The target is the flagellar export protein FliJ from an unclassified Halobacillus.

Target sequence: MTSLDTFYKIKDFQEMKKKEKQKVYQEHIEHFETVATKMYELLKRKEIADARFDKDINKKSLKVEAFINHQRFVEQLELQIEELQSVVHKARSDMESAHEKLSSAHIEVKKYESLIERRLRYHDAHVKAEENKSMDELSNRQFLNYKNR

Starting binder: DRRRRRARRGSRTSRLASFPSGFESFAEEMQERDSEGGDDDDPPFDFRPLWDALFDALDEAWQAQKRS

Predicted complex (target, then binder):
Amino acid sequence: MTSLDTFYKIKDFQEMKKKEKQKVYQEHIEHFETVATKMYELLKRKEIADARFDKDINKKSLKVEAFINHQRFVEQLELQIEELQSVVHKARSDMESAHEKLSSAHIEVKKYESLIERRLRYHDAHVKAEENKSMDELSNRQFLNYKNR
Amino acid sequence: DRRRRRARRGSRTSRLASFPSGFESFAEEMQERDSEGGDDDDPPFDFRPLWDALFDALDEAWQAQKRS
């Protein structure tokens, strides 16, 4: 049967592992925020360029060079967005994996917390039973039913 | 239908217009959870709903731009 000291040592080890998983999870969240923000900025830049281009077409002030320059600019943005999209997809997958690992580590910590709580309740019940027994022996037999429940 | 109303109001700008608000919420949730101490009895905070919302907004905006 595993001792109470052994349960506390295992719980401390599991808490260390949970802390490591929490740090990794936080790092992946920050990475996702970074790459998602960059993709948002590129999409916004493209949106602004397209809106400006549409305005110029409606005013019929657009030269052939401006049309070609717009297409080239947008094509370069699209290449960057496509490249970044795969990075964002991986970052999402990494966050999901890190969350699962952290959740598993949390469950392990809670498992040993429950074992410790159960062991402490048994010890408390045992100590209380021994105290009642000792009090009955000291309190004289004439008190035998006084603590009768 | 909320989806149809969004598409009708401006499919390209509606996704990007709401995106900074989603980031603000995400940053606040991260900062709040760190402040509360993430190693207590509570289960780890699940950022997946926020991740999914931001990811879907980015992906939808990109797919809409490609179709035009």

All structures here, and the effect of every replacement, are computed predictions rather than measurements.

Problem: In the binder's second helix, Leu58 rests against target Ala36, Met39 and Tyr40, and Asp59 hydrogen-bonds to target Gln85. Is the L58W+D59E variant predicted to be a stronger binder?

Solution: No, weaker. It cannot be placed reliably on the target, perhaps because tryptophan overfills the leucine's space. The starting sequence remains the working design.

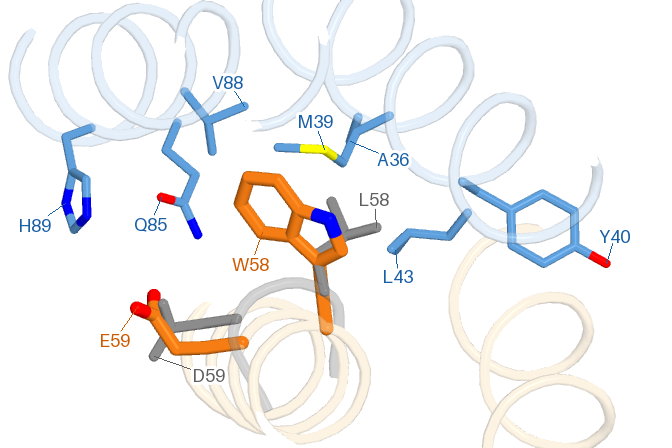
L58W+D59E near target Ala36, Met39, Tyr40 and Gln85, with old side chains gray, new ones orange and target residues blue. Each close-up shows one of several predicted models, with close polar atoms joined by dashes; the description keeps to bonds found in a majority of the models.

Problem: Phe26, in the binder's first helix, touches target Ile29 and Glu33, while loop residue Asp42 grazes target His106. Will the target be bound less tightly after F26E+D42K?

Solution: Yes, the prediction is less tightly, and the binding position becomes uncertain. Trading a hydrophobic ring for a negative charge beside target Glu33 may be responsible. Neither replacement is kept.

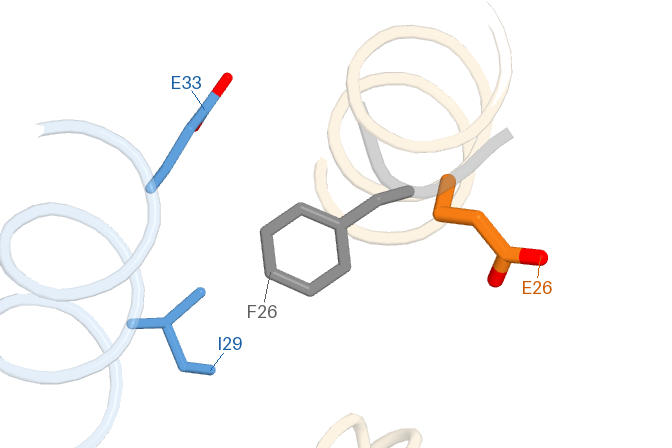
F26E laid onto the earlier pose, with target Ile29 and Glu33.

Problem: In the binder's second helix, Trp51 contacts target Ile29, Phe32, Met95 and Glu96. Gln65 touches target Leu43 and Lys46 and hydrogen-bonds to the former's backbone. With W51G+Q65A, does the modelled binder become less sticky?

Solution: No, far stickier, and this becomes the working design. Both new residues only brush the target, but binder Phe23 gains target Tyr40 and binder Phe26 gains target Phe32. Shedding bulk may let the helices settle better, though neither replacement is tested alone.

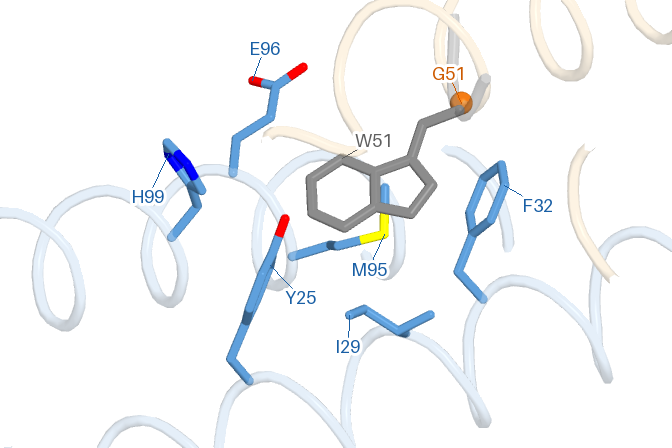
W51G with target Ile29, Phe32, Met95 and Glu96.

Problem: The binder's loop residue Asp41 forms a salt bridge with target Lys110, near the like-charged Glu113. Binder Gly51 skims target Phe32, Arg92 and Met95. Is D41L+G51I predicted to bind more strongly?

Solution: No, more weakly, so it is dropped. Leu41 finds no steady partner. Ile51 meets target Phe32 and Met95, but the contacts just gained by binder Phe23 and Phe26 disappear, suggesting that the added bulk displaces the first helix.

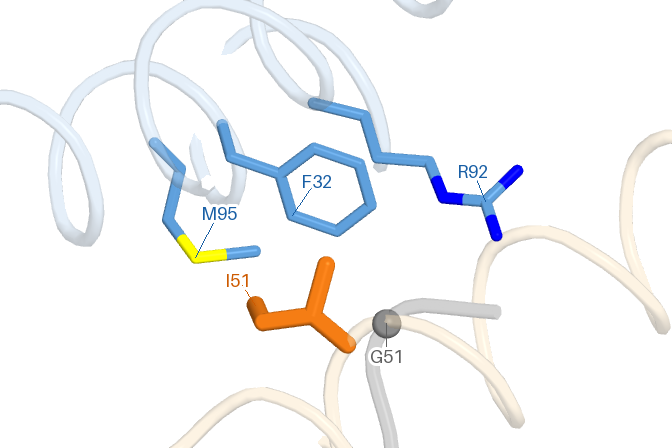
G51I with target Phe32, Arg92 and Met95.

Problem: The backbone of binder Phe45, in the loop, hydrogen-bonds to target Tyr25, and binder Leu58 lies against target Ala36, Met39 and Tyr40. Is looser binding expected after F45L+L58M?

Solution: Yes, far looser, and the pair is discarded. Leu45 lacks the hydrogen bond, Met58 trades target Tyr40 for Leu43, and first-helix contacts rearrange. The lost loop anchor or the longer, more flexible methionine could be the cause.

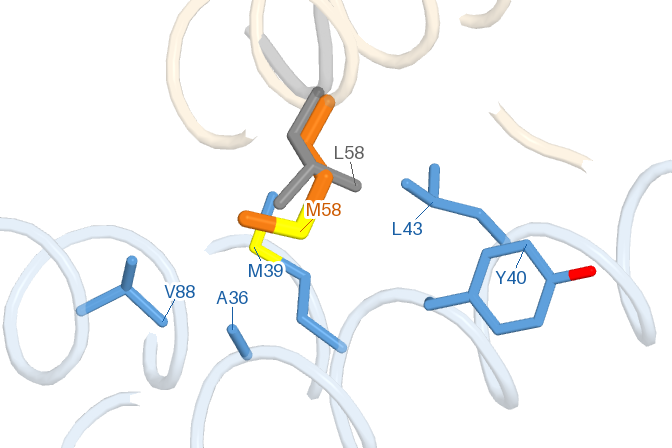
L58M with target Ala36, Met39, Tyr40 and Leu43.

Problem: Binder Gly10 has no steady contact. Loop residue Pro44 touches target Leu102, Ser103 and His106, with a backbone hydrogen bond to His99, and binder Arg48 touches target Glu96. Does G10R+P44I+R48E reduce predicted stickiness?

Solution: Yes, greatly, leaving no dependable placement. A freer loop or charge repulsion could contribute, but this step cannot separate the three replacements. The working design stands.

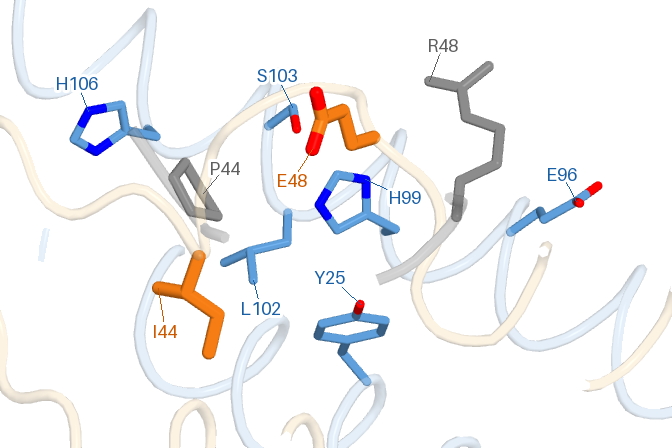
P44I+R48E with target Glu96, His99, Leu102 and His106.

Problem: In the binder's first helix, Glu24 has no steady partner and Met30 touches target Ile29, Glu30 and Glu33. Binder Leu58 still meets target Ala36, Met39 and Tyr40. Is E24R+M30H+L58I a stronger binder in the prediction?

Solution: No, a much weaker one with an unresolved position, so it is set aside. Polar histidine may cover target Ile29 less well than methionine does.

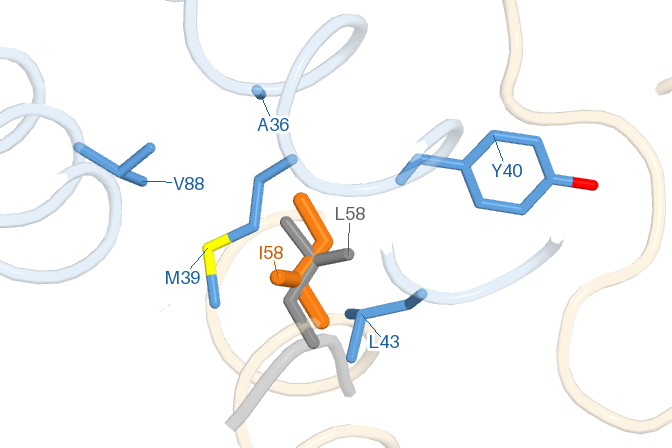
L58I with target Ala36, Met39, Tyr40 and Val88.

Problem: In the binder's loop, Pro44 lies along target His99, Leu102, Ser103 and His106, and Asp46 touches target His99. Will the modelled grip loosen after P44N+D46R?

Solution: Yes, sharply, and no clear binding arrangement emerges. Polar asparagine may suit target Leu102 poorly, or the long arginine may disturb the loop. Neither is carried forward.

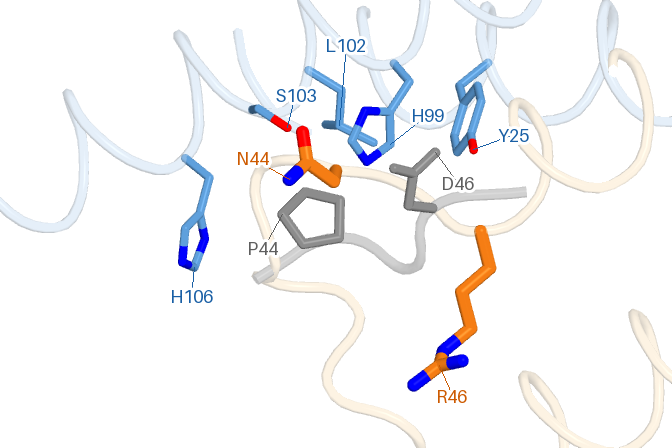
P44N+D46R laid onto the earlier pose, with target His99, Leu102 and His106.

Problem: Leu16, in the binder's first helix, contacts target Tyr40, Leu43, Lys44 and Glu47. Binder Asp34 sits near the like-charged target Glu30, and binder Asp46 touches target His99. Is L16R+D34S+D46E expected to be less sticky?

Solution: Yes, far less, with no trustworthy placement, and it is rejected. One plausible cause is arginine bringing a charge onto a partly hydrophobic patch beside target Lys44.

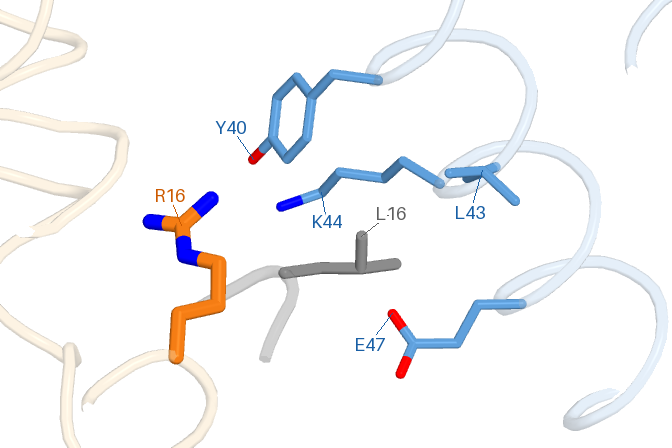
L16R laid onto the earlier pose, with target Tyr40, Leu43, Lys44 and Glu47.

Problem: Binder Pro20 grazes target Tyr40, and binder Gln31 has no steady contact. In the second helix, Trp62 spans target Met39, Leu43, Lys46, Glu78 and Ile81 and hydrogen-bonds to Glu82. Is P20I+Q31R+W62V predicted to be a stronger binder?

Solution: Yes, stronger, making it the working design. Ile20 sits firmly against target Tyr40, Arg31 brushes target Gln26 and Glu30, and Val62 fits among target Met39, Leu43, Ile81 and Gln85. Binder Thr13 gains a hydrogen bond to target Glu47. Removing a helix-breaking proline and fitting a compact group to the hydrophobic patch may both help.

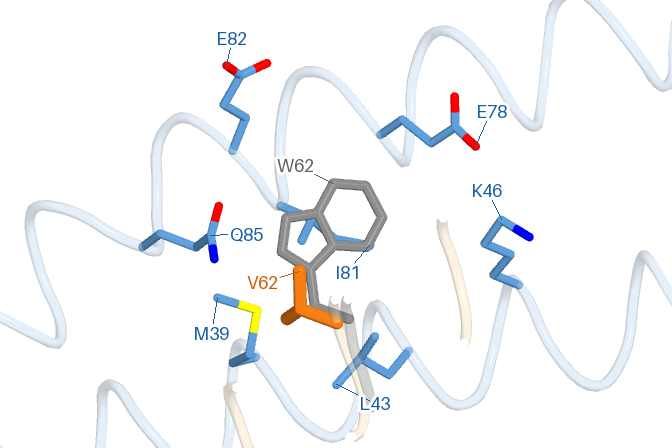
W62V with target Met39, Leu43, Ile81 and Gln85.

Problem: Binder Ser11 has no steady partner. In the second helix, Phe47 touches target Tyr25, Ile29 and Met95, with a backbone hydrogen bond to Tyr25, and Phe55 touches target Val88, His89 and Arg92. Will the target be held less tightly after S11E+F47L+F55L?

Solution: No, about equally tightly by prediction, so the working design stays. Glu11 remains unengaged, Leu47 retains the hydrogen bond and target Ile29, and Leu55 keeps the same partners. Hydrophobic character seems to matter more here than an aromatic ring.

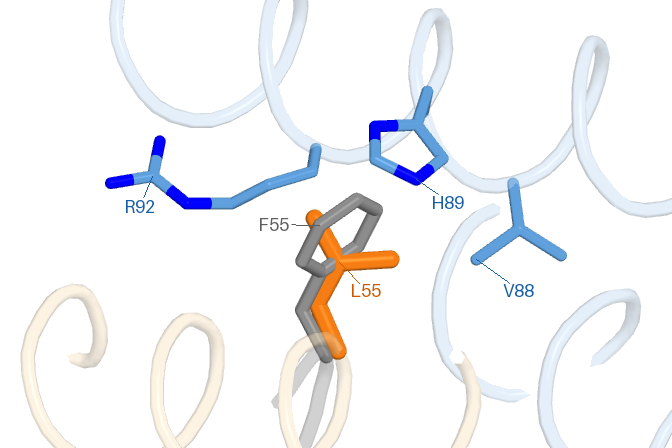
F55L with target Val88, His89 and Arg92.

Problem: In the binder's first helix, Arg31 lightly touches target Gln26 and Glu30, and Asp34 hydrogen-bonds to target Gln22. Does R31T+D34K make the modelled binder less sticky?

Solution: Yes, less sticky, and it is not kept. Thr31 loses touch, while Lys34 forms a salt bridge with target Glu30. That bridge apparently fails to offset the lost hydrogen bonds, including the one from binder Thr13 to target Glu47.

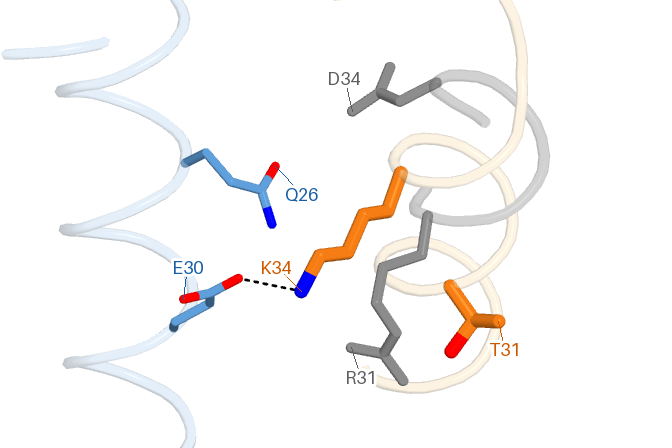
R31T+D34K with target Gln26 and Glu30, the old binder laid onto the new pose.

Problem: Binder Glu24 now lies against the like-charged target Glu33, and binder Leu58 touches target Ala36 and Met39. Is E24R+L58I expected to bind more strongly?

Solution: Yes, more strongly, and it becomes the working design. Arg24 forms a salt bridge with target Glu33 and a hydrogen bond to Thr37, while Ile58 also reaches target Val88. Turning repulsion into attraction probably helps. The pair's earlier setback may therefore reflect M30H, although the surrounding sequence has changed too.

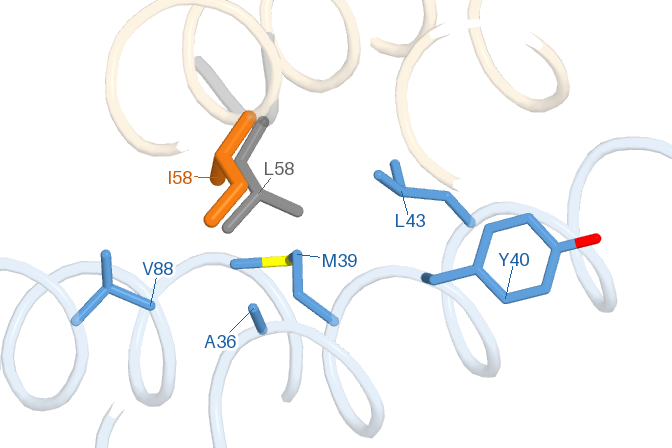
L58I with target Ala36, Met39 and Val88.

Problem: The binder's loop residue Asp46 touches target His99, and Leu54, in its second helix, rests on target Phe32 and Ala36. Is looser binding predicted after D46W+L54Y?

Solution: Yes, looser, so both are dropped. Trp46 reaches target Leu102, Ser103 and His106 and makes a backbone hydrogen bond to His99. However, the binder shifts, Tyr54 has no steady contact, and binder Asp41 loses its salt bridge. The larger rings may force a poorer overall fit.

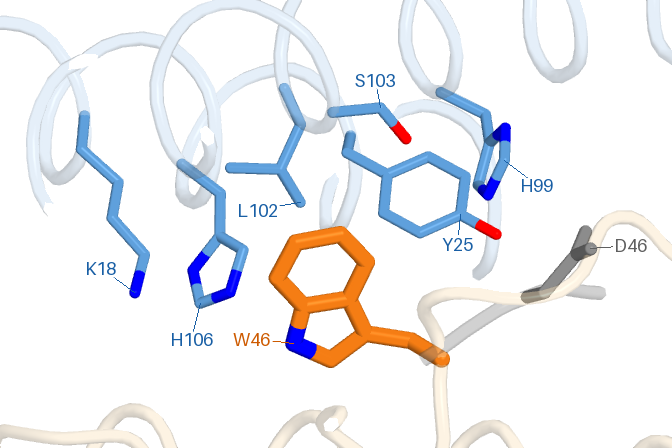
D46W with target His99, Leu102, Ser103 and His106.

Problem: Binder Pro44 touches target Leu102 and His106, and binder Arg48 now touches target His99. With P44I+R48E, does predicted stickiness fall?

Solution: No, it stays about the same, and the working design is unchanged. Ile44 keeps the proline's partners and adds target Ser103, while Glu48 sits near the like-charged target Glu96. The pair's earlier poor showing may owe to G10R or to the different sequence around it.

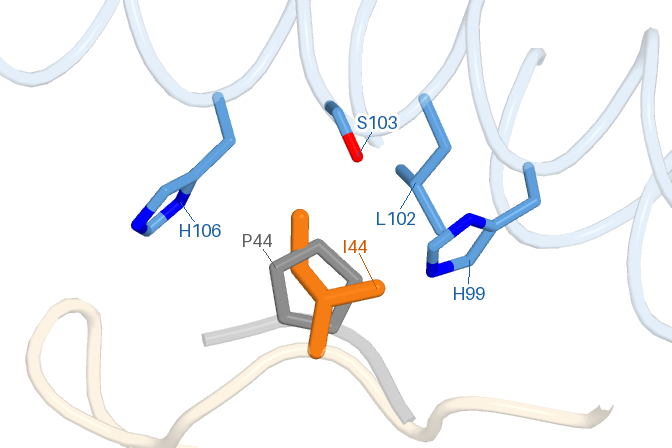
P44I with target Leu102, Ser103 and His106.

Problem: Binder Ile20 contacts target Ala36 and Tyr40, Gly51 skims target Phe32 and Met95, and Phe55 meets target Val88, His89 and Arg92. Is I20Q+G51F+F55Y a stronger binder as modelled?

Solution: No, far weaker, and it is discarded. Gln20 leaves target Tyr40 and hydrogen-bonds to Thr37, Tyr55 adds a hydrogen bond to target His89, and Phe51 contacts target Phe32, Ala91, Arg92 and Met95. Binder Phe23 loses target Met95, suggesting that bulk at position 51 again crowds the first helix, though the polar Gln20 may share the blame.

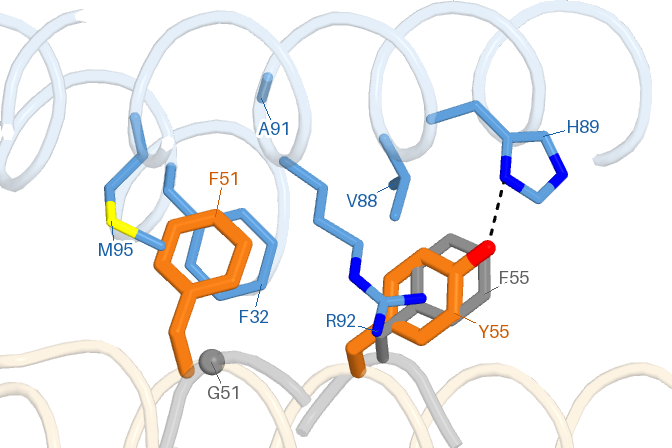
G51F+F55Y with target Phe32, His89, Arg92 and Met95.

Problem: Binder Asp41 pairs with target Lys110 near Glu113, and Ala61, in the second helix, grazes target Leu43. Will the computed grip loosen after D41L+A61L?

Solution: No, it is about equally tight, so the working design stays. Leu41 touches target Gln22 and makes a backbone hydrogen bond to Lys18, and Leu61 meets target Leu43. The salt bridge seems dispensable, which points to G51I as the likelier problem in the earlier step with D41L.

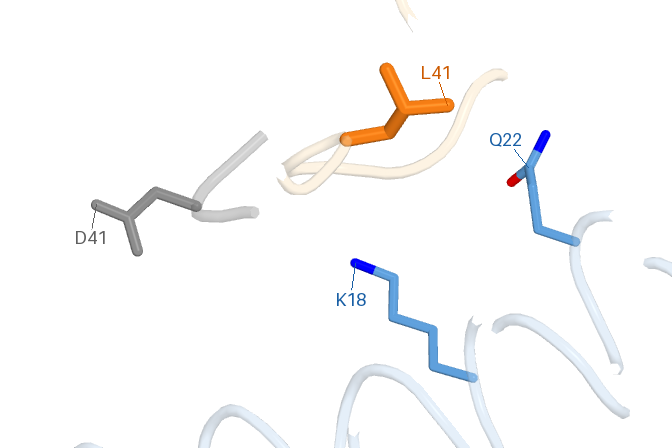
D41L with target Lys18 and Gln22, the old binder laid onto the new pose.

The best design overall carries P20I+E24R+Q31R+W51G+L58I+W62V+Q65A. It is predicted to bind far better than the start, through a confidently modelled interface.

Final binder: DRRRRRARRGSRTSRLASFISGFRSFAEEMRERDSEGGDDDDPPFDFRPLGDALFDAIDEAVQAAKRS

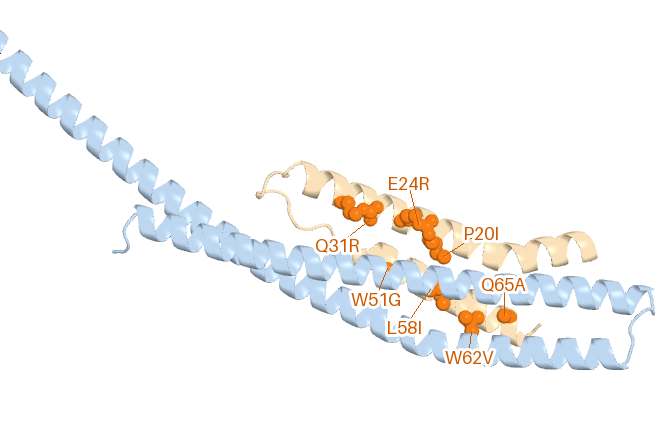
The final complex, with the target pale blue, the binder pale orange and side chains that differ from the start as orange spheres.

Because replacements come in groups, each position's role is an inference. The predictions favor two binder helices covering the target's hydrophobic face. In the first, Leu16 and Ile20 meet target Tyr40, Phe23 covers target Ile29, Phe32 and Met95, and Met30 adds to the cover of Ile29. In the second, Leu54 meets target Phe32 and Ala36, while the compact, branched Ile58 and Val62 fit the stretch formed by target Met39, Leu43, Ile81 and Val88. Binder positions 47 and 55 appear to accept phenylalanine or leucine, and position 51 does best as glycine.

Around this core, the predictions favor Arg24 opposite target Glu33, hydrogen bonds from Thr13 and Asp34 to target Glu47 and Gln22, and a loop backbone anchored to target Tyr25. They disfavor variants with bulky side chains at binder position 51, large rings at 54 or 58, or polar and charged groups at 16, 20, 26 or 30. An added contact is a poor bargain when it displaces the rest of the interface.